Nanobody variants against an SseB domain protein from Lachnospiraceae

A tryptophan on a short strand marks this site, alongside two helices, one carrying acidic side chains and the other rich in amides. The target is an SseB N-terminal domain-containing protein from Lachnospiraceae, possibly one domain of it. Every structure and outcome here is computed, and none is measured.

Target sequence: MLKWQRKGRSISMSDYREKKNARLLMAIHGLQAEPNQQWEDRLMDALNHHTEFYVPMRTVGEGQERKPAFAVVEDKDHNHFYVLFTSQEKAKHWTKGLETHAVLSFHQVASMALGDPRISGFVINMNTENFILWRQFIVNCFHQNQAHLMGQDPVQVSDAIEFSDPVGDTKELEEALAEYMRDDQNVTAAYLVGARQNDKEFNVCIVSHVGSIQPSFSNISVLGRDFGGNTPLAVMSYQNKKAEDAVRDRMPFYRRPFVL

Starting nanobody, numbered sequentially rather than by an antibody scheme: QVQLVESGGGLVQAGGSLRLSCAASERISSRFAMGWFRQAPGKEREFVAAIFWINGSTDYADSVKGRFTISRDNNKNTISLQMNSLKPEDTAVYYCAAVRGYLNTSRESEYLHWGQGTQVTVSS

The predicted pose of the binder on its target:
Amino acid sequence: MLKWQRKGRSISMSDYREKKNARLLMAIHGLQAEPNQQWEDRLMDALNHHTEFYVPMRTVGEGQERKPAFAVVEDKDHNHFYVLFTSQEKAKHWTKGLETHAVLSFHQVASMALGDPRISGFVINMNTENFILWRQFIVNCFHQNQAHLMGQDPVQVSDAIEFSDPVGDTKELEEALAEYMRDDQNVTAAYLVGARQNDKEFNVCIVSHVGSIQPSFSNISVLGRDFGGNTPLAVMSYQNKKAEDAVRDRMPFYRRPFVL
Amino acid sequence: QVQLVESGGGLVQAGGSLRLSCAASERISSRFAMGWFRQAPGKEREFVAAIFWINGSTDYADSVKGRFTISRDNNKNTISLQMNSLKPEDTAVYYCAAVRGYLNTSRESEYLHWGQGTQVTVSS
């Protein structure tokens, strides 16, 4: 076990990974308590960016056919699920310490499941959360993330950009973005404007933020694809001077309430 | 509250076709799937088809695969079910429903919103 030092104490790699999986665990708990779109969005973000699952396994086969065999459970309807854990301790408890495990990202486990049609999904944290991800959702998550990573560059703002009123009917987009932003502590205000650059017409979400721009900007981009119709959405920081100038006389569609 | 309204039901001869539509009263989140269930007299309600709002991927019950096609129109908040090669066994009340996309779209108990149903009768 690798250990981290802090002021006379060791911090294990399992503690480090449990911290990295915290976003996923919070989303699971949120969905189990009160399902809503913000927790669903956080689930997808955590699965694609922050997750390192402990996956019980052993080696099977002979010679060149030796390969890992991952734990599979069956439900009453004969669906088969990979068993995934957000912490080493949960995995050890379930296996009673009898098996080893791999550490795999959601993408890696999803790739394995896509290659085996017998797998109906995943169960996350067997005997505690018992959260099931079904195969079609895993497929949709996997393909959406791949399209985002492979085909999406931020629109580069240049001196030639021309700002305008928003392109098309953006009511649904603004509502979806505002709903998301209520749960994103880094976003303090947001504006929506239209833009034209290089003969392309698109919308821009101009974001006033504190701290890191990620994952906020990535999540906004995904919502832009979901709710922007045929009009692409770019994301810009309010700290950009052209962005600030573009919205000087505009009302934000979202502003975080004051805290007394 | 989301309300779902089916239309397009009716009487048709075996071998014929019908197209059902379902309209939602409010916008549908891209995180949802929408689907069709049906209930024949004296039988449990059963899954027919579902479509994921985010990318249009579909799932079908084995009994209708190849004969029925589910489709969506994001701009109108509607789904449709094209039913071809209809059989007397397809006679049922057809219900439109909506479910969060991370749940099992074939399980009736997972669905949050239901329409009132539309009758489809297939005569021999």
């Amino acid at each position: 076990m690798l250990k981290w030092q802090r002021k006379g104490r060791s911090i294990s790699m399992s503690d480090y990974r449990e911290k990295k999986n915290a976003r996923l665990l919070m989303a699971i708990h949120g969905l189990q308590a009160e399902p809503n779109q913000q927790w669903e969005d956080r689930l997808m973000d955590a699965l694609n960016h922050h997750t390192e699952f402990y996956v019980p396994m052993r080696t099977v086969g002979e010679g060149q056919e030796r390969k890992p065999a991952f734990a599979v459970v069956e439900d009453k309807d004969h669906n088969h699920f990979y068993v995934l854990f957000t912490s080493q301790e949960k995995a050890k408890h379930w296996t009673k310490g009898l098996e080893t495990h791999a550490v795999l990202s959601f993408h890696q486990v999803a790739s394995m499941a896509l290659g085996d049609p017998r797998i109906s999904g995943f169960v996350i944290n067997m005997n505690t959360e018992n959260f099931i991800l079904w195969r079609q959702f895993i497929v949709n998550c996997f393909h959406q993330n791949q399209a985002h990573l492979m085909g999406q560059d931020p629109v580069q703002v240049s001196d030639a950009i021309e700002f305008s009123d928003p392109v098309g009917d953006t009511k649904e987009l603004e509502e979806a973005l505002a709903e998301y932003m209520r749960d994103d502590q880094n976003v303090t205000a947001a504006y929506l404007v239209g833009a034209r650059q290089n003969d392309k017409e698109f919308n821009v979400c101009i974001v006033s933020h504190v701290g890191s721009i990620q994952p906020s900007f990535s999540n906004i981009s995904v919502l832009g694809r979901d709710f922007g119709g045929n009009t692409p959405l770019a994301v810009m920081s309010y700290q950009n001077k052209k962005a600030e100038d573009a919205v000087r006389d505009r009302m934000p569609f979202y502003r975080r309430p004051f805290v007394l | 509250q989301v309300q779902l309204v089916e239309s397009g039901g009716g009487l048709v001869q075996a071998g014929g076709s019908l197209r059902l539509s379902c309209a939602a009263s409010e916008r549908i989140s891209s995180r949802f799937a929408m689907g069709w269930f049906r209930q024949a007299p004296g039988k449990e309600r059963e899954f027919v088809a579902a479509i994921f709002w985010i990318n249009g991927s579909t799932d079908y019950a084995d009994s209708v695969k190849g004969r029925f096609t589910i489709s969506r129109d994001n701009n109108k908040n509607t789904i449709s079910l094209q039913m071809n090669s209809l059989k007397p066994e397809d006679t049922a009340v057809y219900y439109c429903a909506a479910v969060r996309g991370y749940l099992n779209t074939s399980r009736e108990s997972e669905y949050l919103h239901w329409g009132q149903g539309t009758q489809v009768t297939v005569s021999s």

In the starting model, the nanobody's Arg31 and Arg100 form salt bridges with the target's Asp41 and Glu40. Its Tyr102 lies against the target's Leu31, Leu43, Phe131 and Phe137, and its Arg107 rests on the tryptophan, Trp134. All changes are to the nanobody, and each variant is compared with its parent, the best design so far.

1. I54K+N104Y scores far below the parent. Ile54 in CDR2 only grazes the target's Gln144, while Asn104 in CDR3 lies against Trp134, and the variant cannot be placed reliably. The added charge or the bulkier ring may be responsible, but the pair does not separate them.

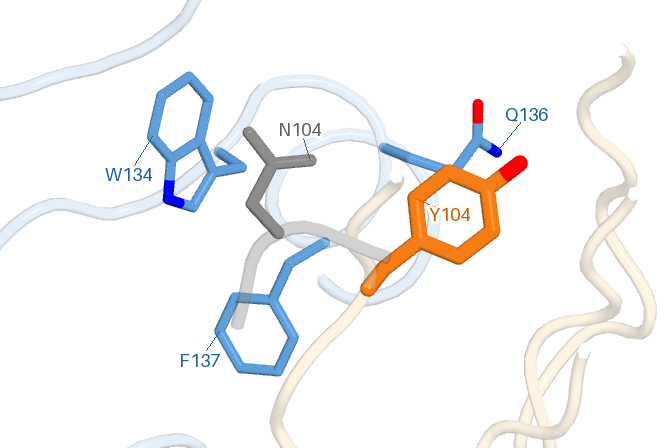
N104Y, overlaid on the parent's pose, near the target's Trp134, Gln136 and Phe137, with the old side chain gray, the new one orange and target residues blue. These views use one predicted model apiece and draw its polar contacts as dashes; the discussion ignores those that don't recur across predictions.

2. F52Y is predicted to bind worse. Phe52 in CDR2 rests on the target's Gln136 and Asn140, and with tyrosine the binding mode becomes uncertain. The only addition is a hydroxyl, which may lack room or a hydrogen-bond partner.

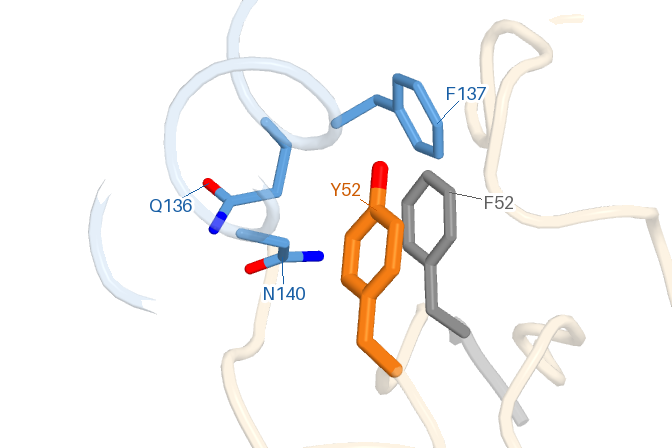
F52Y with the target's Gln136, Phe137 and Asn140.

3. N55T+G101F comes out ahead in the prediction and becomes the parent. In CDR2, Thr55 keeps the hydrogen bond that asparagine made to the target's Asn140 and adds packing against it. In CDR3, Gly101 hardly reached the target's Glu40 and Phe137, whereas Phe101 lies against both and against Met44. The pose shifts: the nanobody's Arg31 gains packing with Asp41 and its Asp59 with Gln136, while its Ser57 loses hydrogen bonds to Gln136 and Asn140. Covering a nonpolar patch with a ring is a plausible benefit, though neither change is tested alone.

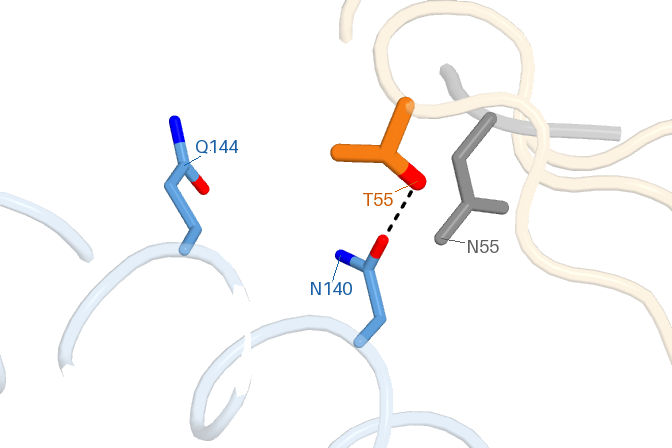
N55T with the target's Asn140 and Gln144.

4. F52Y, now on the new parent, is predicted to bind much more weakly. Phe52 here touches the target's Phe137 as well as Gln136 and Asn140, and tyrosine again leaves the pose in doubt. A loss in both backgrounds suggests that this spot suits a ring with a nonpolar tip.

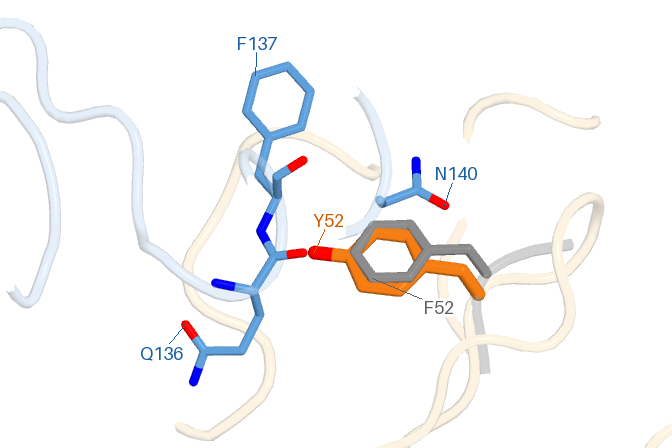
F52Y beside the target's Gln136, Phe137 and Asn140.

5. S57G+T105L falls far behind in the prediction. Ser57 in CDR2 sits against the target's Asn140, and Thr105 in CDR3 just brushes Gln136. Glycine removes a contacting side chain and may loosen the loop, while leucine adds bulk. No dependable complex emerges, and the loss cannot be assigned to either change.

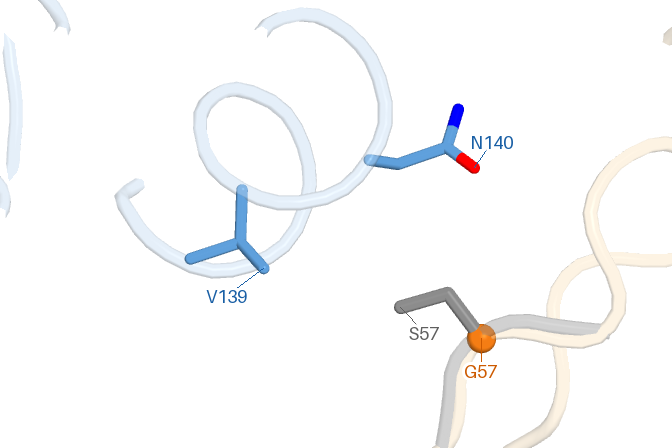
S57G, overlaid on the parent's pose, with the target's Val139 and Asn140.

6. R31K scores far below the parent. Arg31 in CDR1 runs along the target's Gln37, Glu40 and Asp41, forming a salt bridge with the last. Lysine keeps the charge, yet the pose becomes unreliable, so arginine's reach and broad, flat guanidinium group probably matter too.

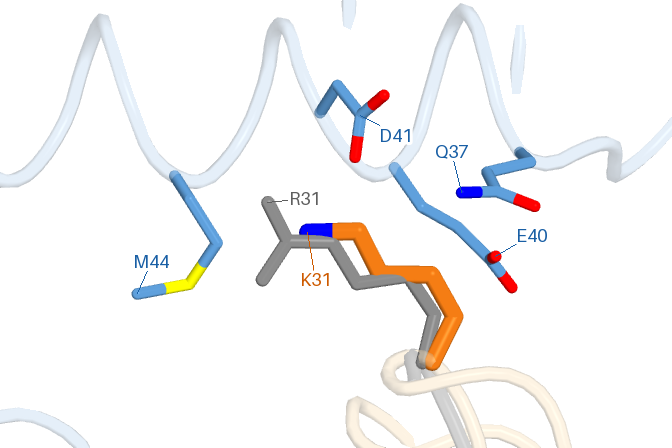
R31K, overlaid on the parent's pose, with the target's Gln37, Glu40, Asp41 and Met44.

7. T105L+E110D, both in CDR3, is predicted to bind worse. The pose shifts, and where Thr105 scarcely met the target's Gln136, Leu105 makes a backbone hydrogen bond to it. Position 110 has no consistent target contact as either acid. The new bond needs no leucine side chain, and these contacts do not explain the loss.

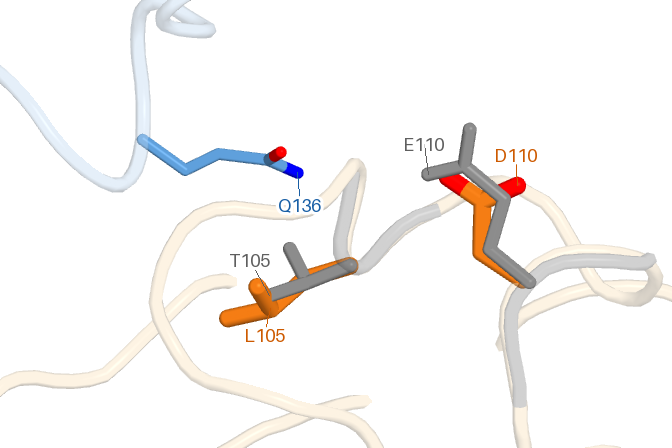
T105L+E110D with the target's Gln136.

8. E110D alone comes out far behind in the prediction. Glu110 has no lasting contact with the target, yet shortening it by one methylene leaves the complex poorly defined. It may help shape CDR3, but the interface offers no direct explanation.

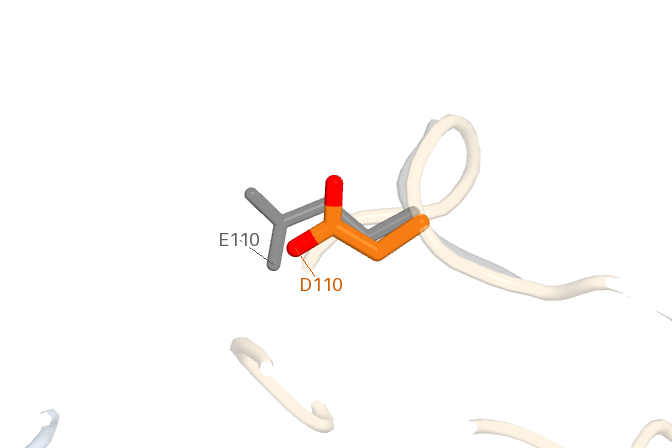
E110D, with no target residue close enough to be drawn.

9. S30T+R31Y, both in CDR1, is predicted to bind far more weakly. Ser30 only skims the target's Gln37, whereas Arg31 supplies the salt bridge to Asp41, which tyrosine cannot make. The variant finds no convincing placement. Losing arginine is the likelier cause, given the lysine result, though threonine may contribute.

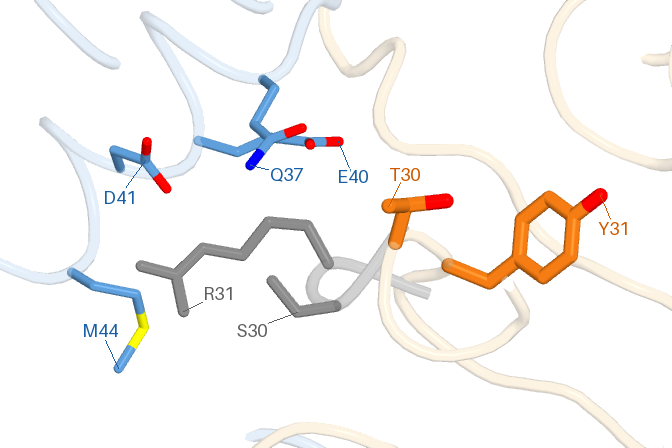
S30T+R31Y, overlaid on the parent's pose, with the target's Gln37, Glu40, Asp41 and Met44.

10. F52M+F101E scores far below the parent. It removes two rings that meet the target's Phe137, and the pose is no longer trustworthy. Methionine lacks a flat face for Gln136 and Asn140, while glutamate would bring a negative charge next to the target's Glu40 and Met44. Either could account for the result.

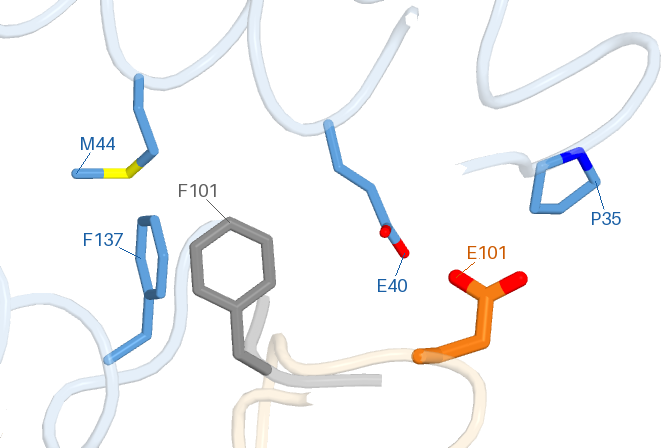
F101E, overlaid on the parent's pose, with the target's Pro35, Glu40, Met44 and Phe137.

11. T105L alone is predicted to bind much worse. Thr105 makes only glancing contact with the target's Gln136, which hardly explains why leucine leaves the binding mode unresolved. Oddly, T105L and E110D each cost more alone than together, so these effects do not simply add.

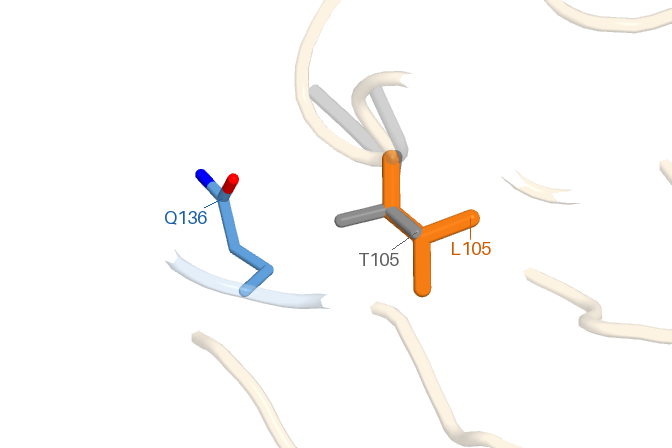
T105L, overlaid on the parent's pose, with the target's Gln136.

12. F101Q ends up far behind in the prediction. Phe101 covers the target's Glu40, Met44 and Phe137, and with glutamine no reliable pose is found. Glutamine is neutral, so charge repulsion cannot be the cause, and the loss of a broad nonpolar surface seems more likely.

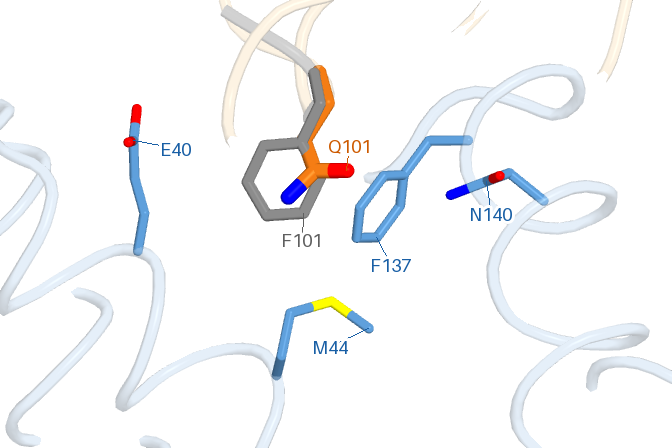
F101Q, overlaid on the parent's pose, with the target's Glu40, Met44, Phe137 and Asn140.

13. T55I scores far below the parent. Thr55 both touches the target's Asn140 and hydrogen-bonds to it. Isoleucine keeps the branched shape but is larger and has no hydroxyl, and the placement turns uncertain. Asparagine and threonine both make that bond, which suggests the position needs a polar side chain.

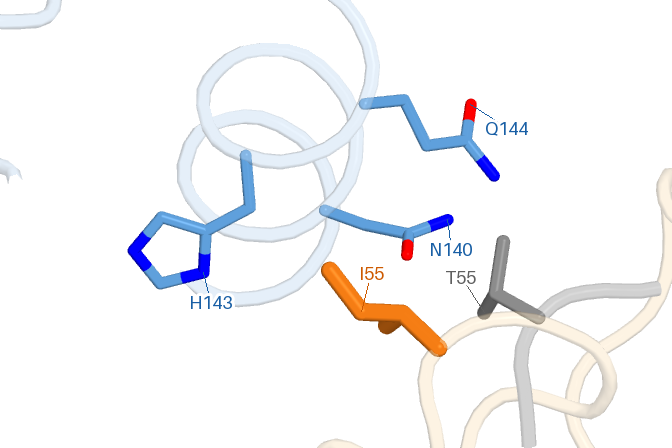
T55I with the target's Asn140, His143 and Gln144.

14. I54S is predicted to bind much more tightly and becomes the parent. Neither Ile54 in the parent nor Ser54 holds a persistent contact with the target, so direct contacts do not explain the gain. A small polar residue may suit the CDR2 turn better than an exposed hydrophobic one.

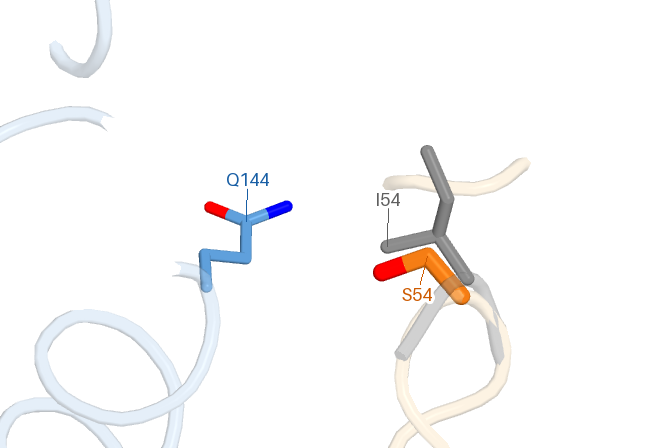
I54S with the target's Gln144.

15. S54Q+N104M is predicted to bind far worse, and the parent stays. Ser54 makes no regular target contact, Asn104 lies against the target's Trp134, and the variant's pose is unreliable. As in the first variant, a long side chain at 54 comes with a replacement of Asn104, so their effects remain entangled.

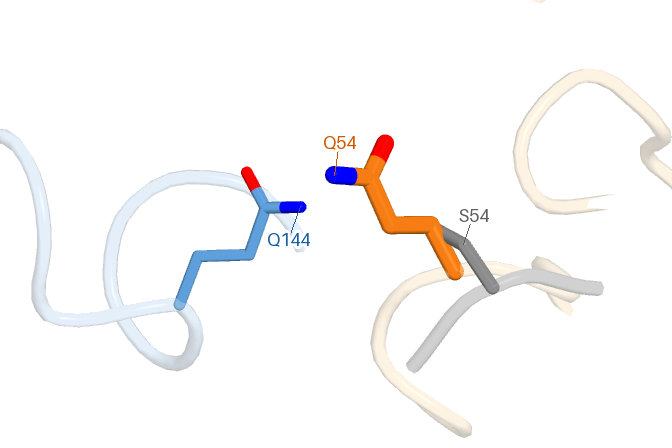
S54Q, overlaid on the parent's pose, with the target's Gln144.

The best design is variant 14, carrying I54S+N55T+G101F. It scores far above the start, and its interface is predicted with confidence.

Final sequence: QVQLVESGGGLVQAGGSLRLSCAASERISSRFAMGWFRQAPGKEREFVAAIFWSTGSTDYADSVKGRFTISRDNNKNTISLQMNSLKPEDTAVYYCAAVRFYLNTSRESEYLHWGQGTQVTVSS

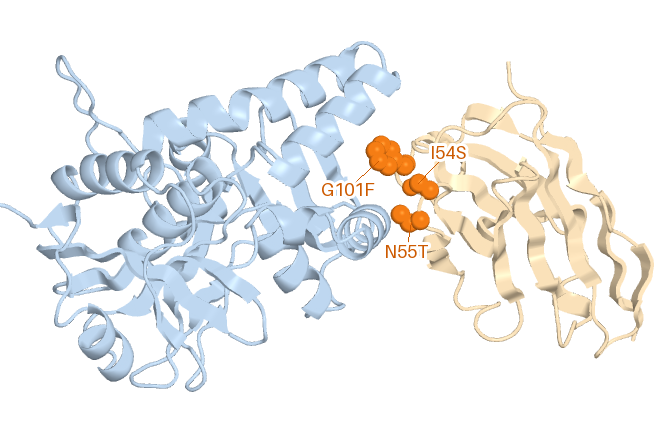
The final complex, with the target pale blue, the nanobody pale orange and the side chains that differ from the start as orange spheres.

Against this target, the predictions favor an aromatic core flanked by arginines. The nanobody's Phe52, Phe101 and Tyr102 gather around the target's Phe137, with Phe101 reaching Met44 and Tyr102 reaching Leu31, Leu43 and Phe131. Its Arg31, Arg100 and Arg107 pair with the target's Asp41, Glu40 and Asp77, while its Asn104 and Arg107 cover Trp134. Positions 100, 102 and 107 are never varied, so their roles rest on modelled contacts alone.

The target's amides are met by short polar side chains: the nanobody's Ser29 hydrogen-bonds to Gln37, Thr55 to Asn140 and Asp59 to Gln136. Serine is favored at 54, despite lying off the contact surface. The predictions argue against lysine at 31, tyrosine at 52, isoleucine at 55 and a polar replacement for Phe101. They also favor leaving Thr105 and Glu110 alone, although neither makes much contact with the target.